How should an antibody meet a surface where aromatic and aliphatic groups lie among arginines and carboxylates? Covering nonpolar atoms generally helps binding, but burying a charge costs energy unless something replaces the water around it. This site on uracil-DNA glycosylase poses that problem to an antibody Fv. The structures here are models, so read every effect on binding as a prediction rather than a measurement.

Target: MSNVCRWYDQTSGMKRAWDKGLLAKAWIDNYCLNGGKNCVRKRRFETEGYVSPDYVLPDGTVDEKLKEARDKGIF

Starting Fv: VH: QVQLQESGPGLVKPSQTLSLTCSFSGFSISTDGFVAGWIRQPSGKGLEWLAHILWTGKTFYNPSLKSRLTISKDTSKNQVSLKITSVTAADTAVYFCAHSGNNPAILAYWGQGTLVTVSS VL: DIQMTQSTSSLSASVGDRVTITCRASQSVYGPLNWYQQKPGKAVKLLIYYANRLQSGVPSRFSGSGSGTDYTLTISSLQQEDFATYFCQQFLRPPLTFGQGTKLEIK

The two are predicted to dock like this:
Amino acid sequence: MSNVCRWYDQTSGMKRAWDKGLLAKAWIDNYCLNGGKNCVRKRRFETEGYVSPDYVLPDGTVDEKLKEARDKGIF
Amino acid sequence: QVQLQESGPGLVKPSQTLSLTCSFSGFSISTDGFVAGWIRQPSGKGLEWLAHILWTGKTFYNPSLKSRLTISKDTSKNQVSLKITSVTAADTAVYFCAHSGNNPAILAYWGQGTLVTVSS
Amino acid sequence: DIQMTQSTSSLSASVGDRVTITCRASQSVYGPLNWYQQKPGKAVKLLIYYANRLQSGVPSRFSGSGSGTDYTLTISSLQQEDFATYFCQQFLRPPLTFGQGTKLEIK
Repeated sequence: MSNVCRWYDQTSGMKRAWDKGLLAKAWIDNYCLNGGKNCVRKRRFETEGYVSPDYVLPDGTVDEKLKEARDKGIF
Repeated sequence: QVQLQESGPGLVKPSQTLSLTCSFSGFSISTDGFVAGWIRQPSGKGLEWLAHILWTGKTFYNPSLKSRLTISKDTSKNQVSLKITSVTAADTAVYFCAHSGNNPAILAYWGQGTLVTVSS
Repeated sequence: DIQMTQSTSSLSASVGDRVTITCRASQSVYGPLNWYQQKPGKAVKLLIYYANRLQSGVPSRFSGSGSGTDYTLTISSLQQEDFATYFCQQFLRPPLTFGQGTKLEIK
């Protein structure tokens, strides 16, 4: 995959959640390794300057398990 | 390693336009994920974010300075500039430029700052 | 707008002390909370980003913690070169805002 989203590689909680086994691979494959195409997290930053919380998935939905894990500092 | 340097007028008279330039070396300011911004600090006071610009050209401004701010980039010179119109003594400060480096959601690298004094 | 408050404006400590500096946000920041070090005549230096991530080249005695509205910067064993002013900053959304700073002074 030659089109890695810079958000995934450098800043995204998605990479960190994946590294900790907390995130399904399909999220990484469909968004982060596809240049961030259709990623709500990337779009909000580029249009609003908003940095989505690490528990907000690329489609914009909140993952409550990730939120609990982030609040506990697991990732 | 990215380096940056602020350039400014030093002294500006009230009601004039303050122009600042930040020059970058070590990478192109058009690089995907590049963010540059301007922050100021009046003597003995805290830091105040003024504006930042994304690699896409999208700009964001501090609303407390209303429409007095313009941030822009010149990719041919690899520079980011800030203009502040209608300056007063309250605009006297050290002005810093800063940029994201590899992480677009942080201002990782800062210049040493340039003092601008607004005085008659 | 999100206000960042550092309730302690100055703090005295000795070399070797464990030092904690606190920062409170007026609403939840959810991670994009950064810590900077400022010394007179020097460029501002990023120490911690995303609340608890150590910036490259920053000594491991620096650490960050917190979530939601309450954040801390900790220096585990204070060194001579750590006397400086420390600022927290939120990057959740514009306008980006800084705490007013905590000056760490030699006792």

Numbering runs sequentially along each chain, not by an antibody scheme. Binder residues are labeled heavy or light, and all others belong to the target. Each step mutates the template, the best design so far, and is compared with it.

The first step changes heavy Phe60 to Tyr, heavy Pro104 to Leu and light Tyr30 to Phe, and is disfavored by the calculation. Heavy Tyr60 gains hydrogen bonds to the target backbone at Phe45, Glu46 and Gly49 but loses contact with Thr47. Heavy Leu104 keeps Trp7 and trades Phe45 for Thr11, while light Phe30 still lies against Pro53 and Tyr55. The new hydrogen bonds may not repay the altered packing around Phe45. The starting design remains the template.

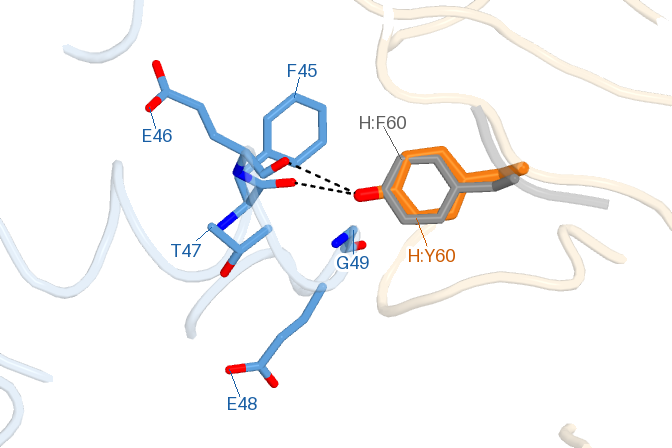
Heavy Phe60 to Tyr, with the old side chain gray, the new one orange and target residues Phe45 through Gly49 blue. Dashes in these pictures mark polar contacts in a single prediction; the discussion ignores those that don't recur across predictions.

Next, heavy Trp55 to Ser, heavy Asn103 to Asp and light Tyr30 to Asp leave predicted stability about the same, and are not kept. Removing the indole gives up its packing against target Phe45 and Glu46. Heavy Asp103 turns a Thr11 contact into a hydrogen bond. Light Asp30 leaves Pro53, hydrogen-bonds to Tyr55 and forms a salt bridge with Arg70, but also approaches the like charge of Asp71. These gains and costs plausibly cancel.

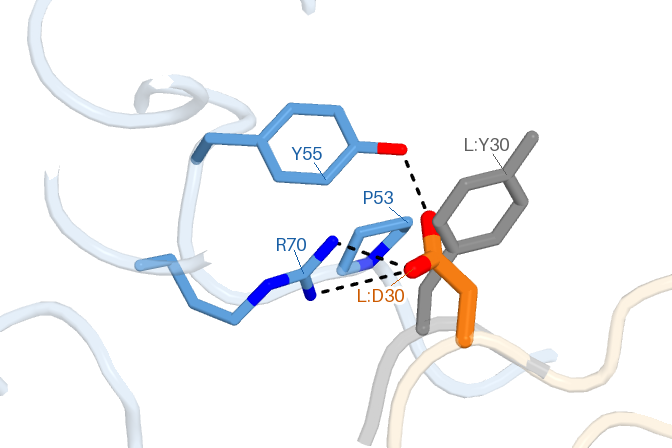
Light Tyr30 to Asp beside target Pro53, Tyr55 and Arg70.

Heavy Gly33 to Asp, light Gly31 to Tyr and light Arg53 to Tyr are together predicted to stabilize the complex. Both glycines only graze the target, whereas heavy Asp33 forms a salt bridge with Arg6, and light Tyr31 rests on Tyr55, Arg70 and Asp71, hydrogen-bonding to the last. In CDR-L2, light Arg53 holds a positive charge near Arg16 and Arg70. Its neutral replacement packs against both and Phe75, and hydrogen-bonds to Arg70. Filled space and better-matched charge may both contribute. All three mutations enter the template.

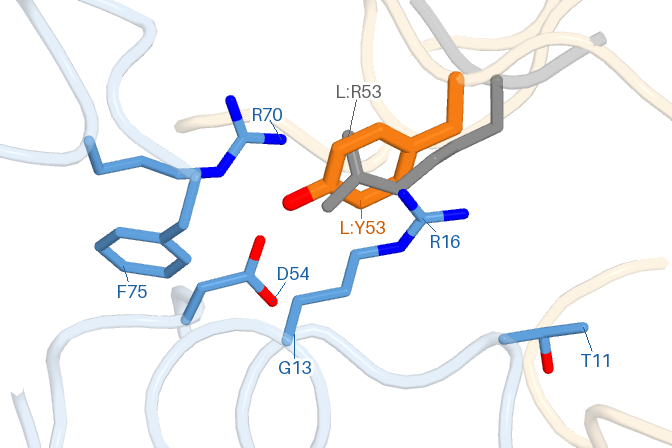
Light Arg53 to Tyr among target Arg16, Asp54, Arg70 and Phe75.

Pairing heavy Trp55 to Ser with light Pro32 to Ile is favored by the calculation, and both are carried forward. The serine again gives up the contacts with target Phe45 and Glu46, while the isoleucine in CDR-L1 touches Val51 just as proline does. The contacts do not explain this gain.

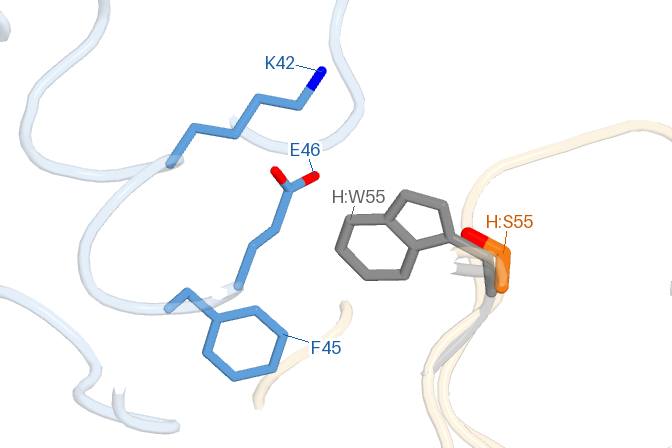
Heavy Trp55 to Ser near target Lys42, Phe45 and Glu46.

With heavy Asn102 to Pro, light Leu92 to Arg and light Pro94 to Leu, the prediction hardly moves, so the template stands. The new residues keep their predecessors' contacts with target Asp9, Tyr50 and Gly49, respectively. Light Arg92 adds a hydrogen bond to Tyr50 and preserves the main-chain hydrogen bond with Val51, a type of link that many side chains can support.

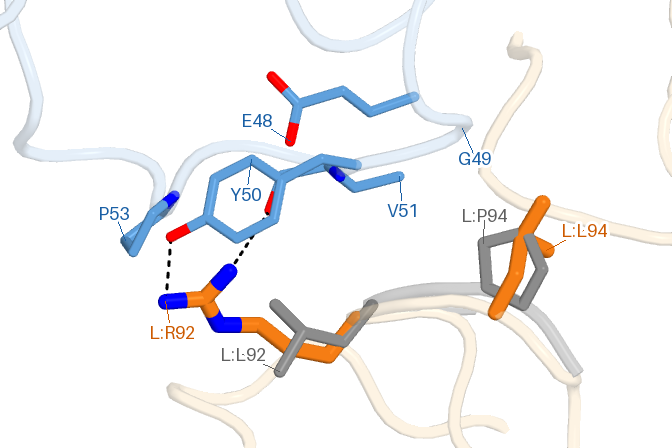
Light Leu92 to Arg and light Pro94 to Leu along target Gly49, Tyr50 and Val51.

Heavy Leu54 to Ile with heavy Ser100 to Gly is neutral in the calculation and is set aside. Isoleucine covers the same target residues as leucine, Phe45 and Glu46, and heavy position 100 makes no lasting contact in either form. The interface appears to register little difference.

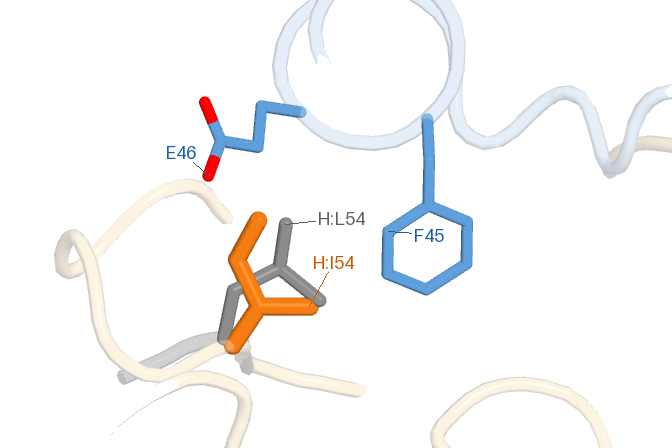
Heavy Leu54 to Ile against target Phe45 and Glu46.

Changing heavy Lys58 to Tyr and light Leu92 to Phe is neither favored nor disfavored. Heavy Tyr58 settles against target Glu46 and Thr47, which lysine only brushes. Light Phe92 adds Pro53 to the existing Tyr50 contact and retains the backbone bond to Val51. More contact does not automatically mean a better prediction, and neither mutation is kept.

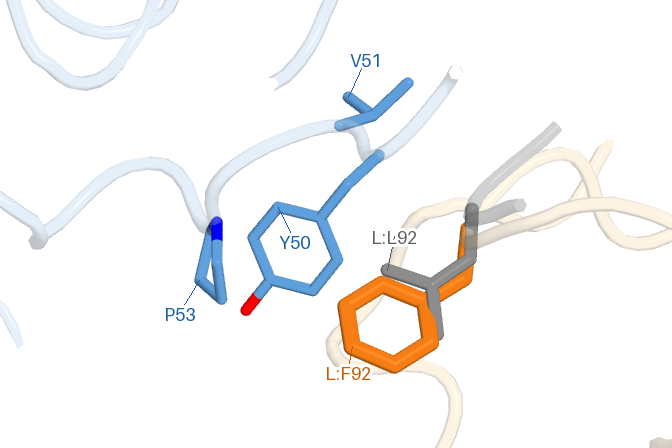
Light Leu92 to Phe with target Tyr50, Val51 and Pro53.

The next step combines heavy Asn102 to Asp with the reversion of light Tyr53 to Arg, and predicted stability is essentially unchanged. The heavy residue shifts from target Asp9 to Gln10. Light Arg53 loses Phe75 and again faces Arg16 and Arg70, but a salt bridge to Asp54 may offset that repulsion. The template stays as it is.

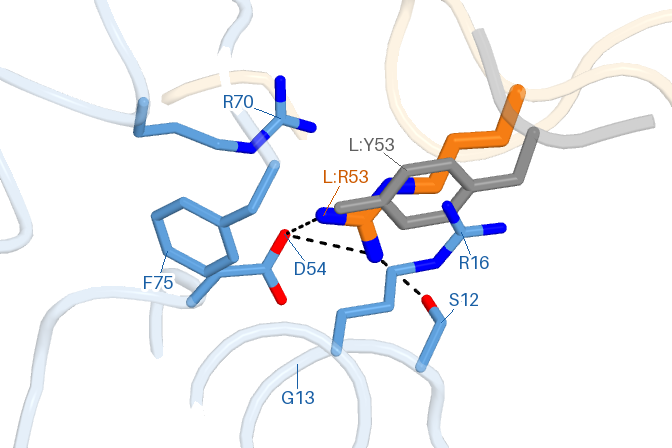
Light Tyr53 to Arg amid target Arg16, Asp54, Arg70 and Phe75.

Heavy Asn102 to Ser, again with light Tyr53 to Arg, also comes out level in the calculation and is not adopted. Serine exchanges the Asp9 contact for hydrogen bonds with target Arg6 and Gln10, and arginine repeats its mix of attraction and repulsion. These two steps caution against crediting light Tyr53 alone for the earlier gain.

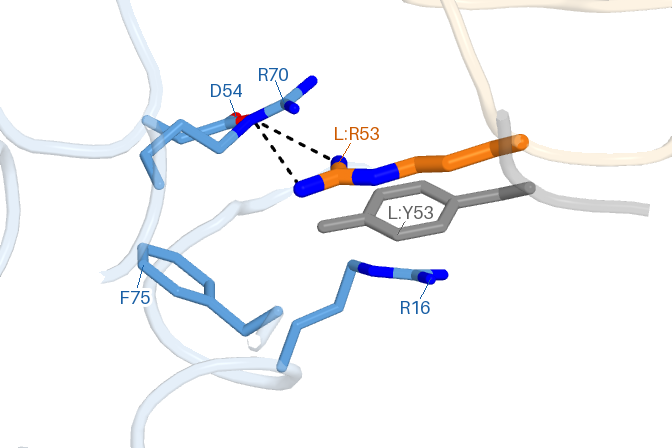
Light Tyr53 to Arg, shown with target Arg16, Asp54, Arg70 and Phe75.

Heavy Asn103 to Leu, light Tyr53 to Phe and light Arg93 to Glu have no clear net effect on predicted stability. Heavy Leu103 makes fuller contact with target Thr11. Light Phe53 loses the hydrogen bond to Arg70 but stays against Arg16 and Phe75, suggesting that the hydroxyl is dispensable here. Light position 93 skims Gly49 and Tyr50 with either charge. The template is retained.

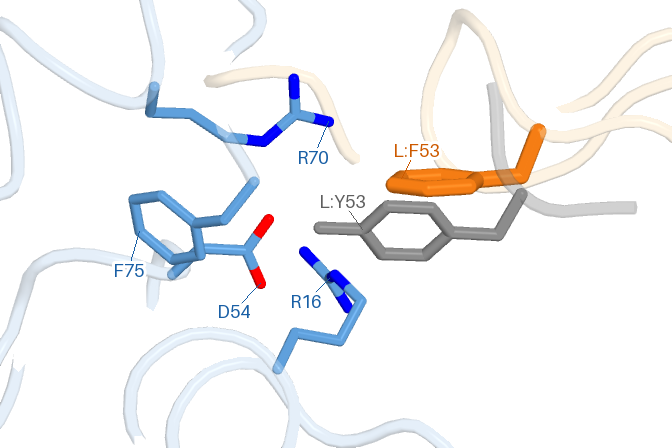
Light Tyr53 to Phe near target Arg16, Arg70 and Phe75.

Together, heavy Val35 to Phe, heavy Phe60 to Tyr and light Pro94 to Gln are predicted to destabilize the complex severely, and are discarded. Heavy Phe35 still meets target Phe45, but with much more bulk. Heavy Tyr60 again swaps Thr47 packing for bonds to the target backbone, and light Gln94 largely loses proline's contact with Gly49. Crowding, a buried hydroxyl or lost packing could each be responsible, although heavy Tyr60 has now appeared in two disfavored sets.

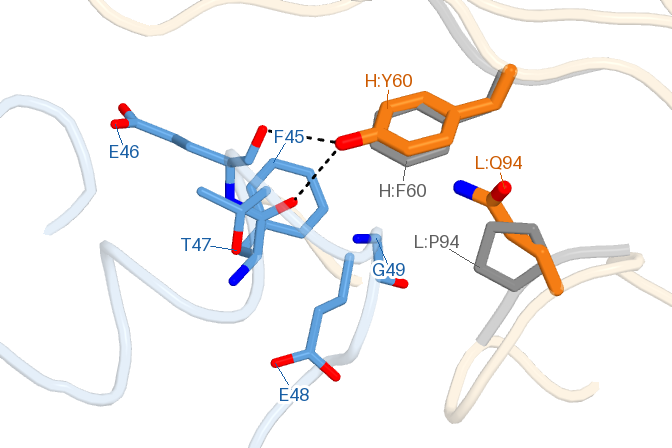
Heavy Phe60 to Tyr and light Pro94 to Gln around target Phe45 through Gly49.

For heavy Asp33 to Glu and light Tyr30 to Phe, the calculation shows no real preference, and the template holds. The longer acid stays against target Arg6 and reaches Trp7, but loses a backbone hydrogen bond with Arg6 and remains near the negative Glu46. Light Phe30 keeps the Pro53 contact, which seems not to need a hydroxyl.

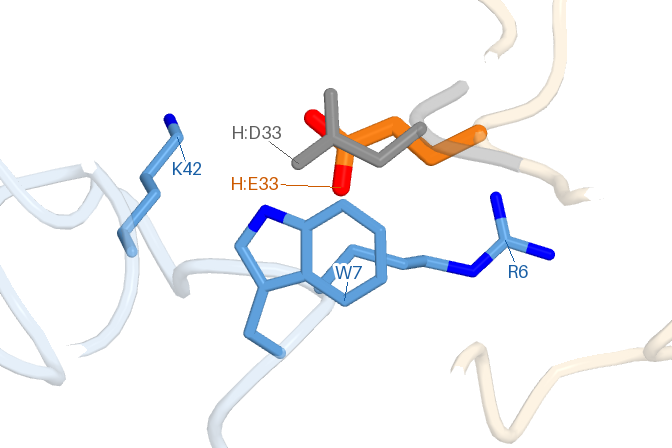
Heavy Asp33 to Glu beside target Arg6, Trp7 and Lys42.

Heavy Asn102 to Glu and heavy Ala105 to Tyr, both in CDR-H3, leave the modeled complex about as stable as before. Glutamate exchanges the Asp9 contact for a backbone hydrogen bond with target Arg6. Tyrosine reaches Phe45 as well as Val51, but neighboring heavy Pro104 loses Trp7 and Phe45. The large ring may simply redistribute the loop's packing. Neither mutation is carried forward.

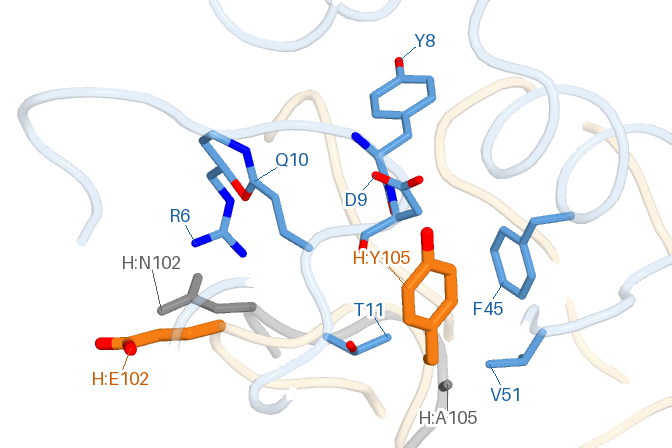
Heavy Ala105 to Tyr and heavy Asn102 to Glu with target Arg6, Asp9, Phe45 and Val51.

A step comprising light Tyr53 to Asp, light Arg93 to Asn and light Pro94 to Glu is strongly disfavored by the calculation and dropped. Light Asp53 gains a salt bridge with target Arg16 but loses Phe75 and Arg70, while light Asn93 remains peripheral. Light Glu94 gives up close packing on Gly49 and brushes the acidic Glu48. Both large setbacks so far put a long polar side chain at light position 94, suggesting a preference for nonpolar contact there, though neither isolates it.

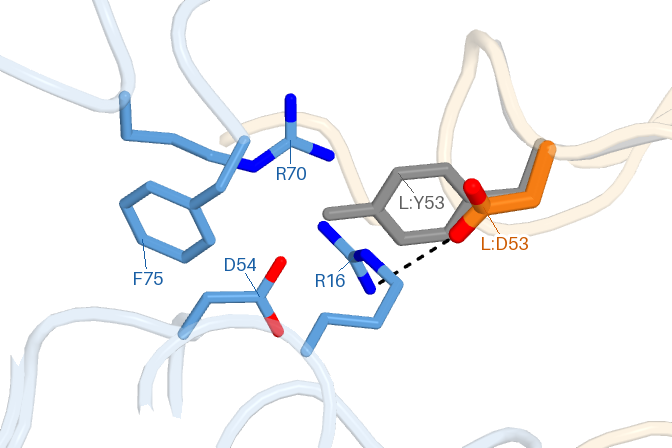
Light Tyr53 to Asp among target Arg16, Asp54, Arg70 and Phe75.

Heavy Ala105 to Pro, heavy Ile106 to Leu and light Pro94 to Leu are predicted to stabilize the complex, and join the template. Heavy Pro105 keeps target Val51 and takes over Phe45 from heavy Pro104, which still holds Trp7, unlike in the tyrosine variant. Heavy position 106 has no persistent contact before or after, and light Leu94 maintains the packing on Gly49. Elsewhere, heavy Asp33 regains its salt bridge with Arg6. Both that bridge and light Leu94 also appear in a neutral step, so the CDR-H3 pair may matter more, but no variant separates them.

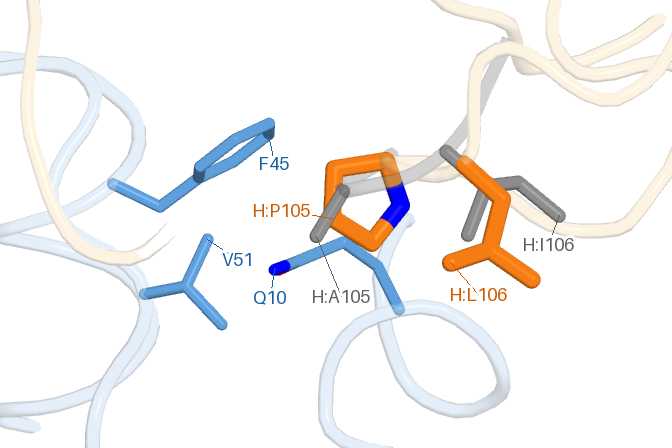
Heavy Ala105 to Pro and heavy Ile106 to Leu near target Gln10, Phe45 and Val51.

This template is the best design overall, strongly favored by the calculation over the start, and its interface is modeled with confidence. It carries heavy Asp33, Ser55, Pro105 and Leu106, and light Tyr31, Ile32, Tyr53 and Leu94.

Final Fv: VH: QVQLQESGPGLVKPSQTLSLTCSFSGFSISTDDFVAGWIRQPSGKGLEWLAHILSTGKTFYNPSLKSRLTISKDTSKNQVSLKITSVTAADTAVYFCAHSGNNPPLLAYWGQGTLVTVSS VL: DIQMTQSTSSLSASVGDRVTITCRASQSVYYILNWYQQKPGKAVKLLIYYANYLQSGVPSRFSGSGSGTDYTLTISSLQQEDFATYFCQQFLRLPLTFGQGTKLEIK

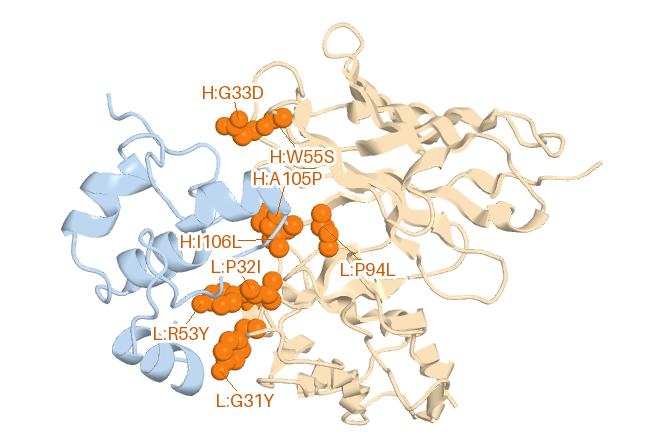
The final complex, with the target pale blue, the binder pale orange and side chains that differ from the start as orange spheres.

Against this target, the predictions favor nonpolar packing supported by well-placed polar partners. Heavy Val35, Leu54, Pro104 and Pro105 cover target Trp7 and Phe45 with modestly sized aliphatic groups. Light Ile32 and Phe91 meet target Val51, light Leu92 pairs with its backbone, and an aromatic ring at light position 30 suits Pro53. Heavy Phe60 and light Leu94 give Gly49 a nonpolar cover. Among the target's charges, the favored arrangement is an acid at heavy position 33 for Arg6, now also hydrogen-bonded by the small heavy Ser55, and a tyrosine at light position 31 for Arg70 and Asp71. A ring at light position 53 fits Arg16 and Phe75, although arginine is tolerated. Heavy position 102 and light position 92 accept varied side chains with little predicted change.

The predictions argue most against glutamine or glutamate at light position 94 and tyrosine at heavy position 60. Heavy Phe35, heavy Leu104, light Asp53 and light Asn93 are also suspect, though all of these are seen only in combination. A new hydrogen bond or salt bridge deserves caution here whenever it comes at the expense of existing packing.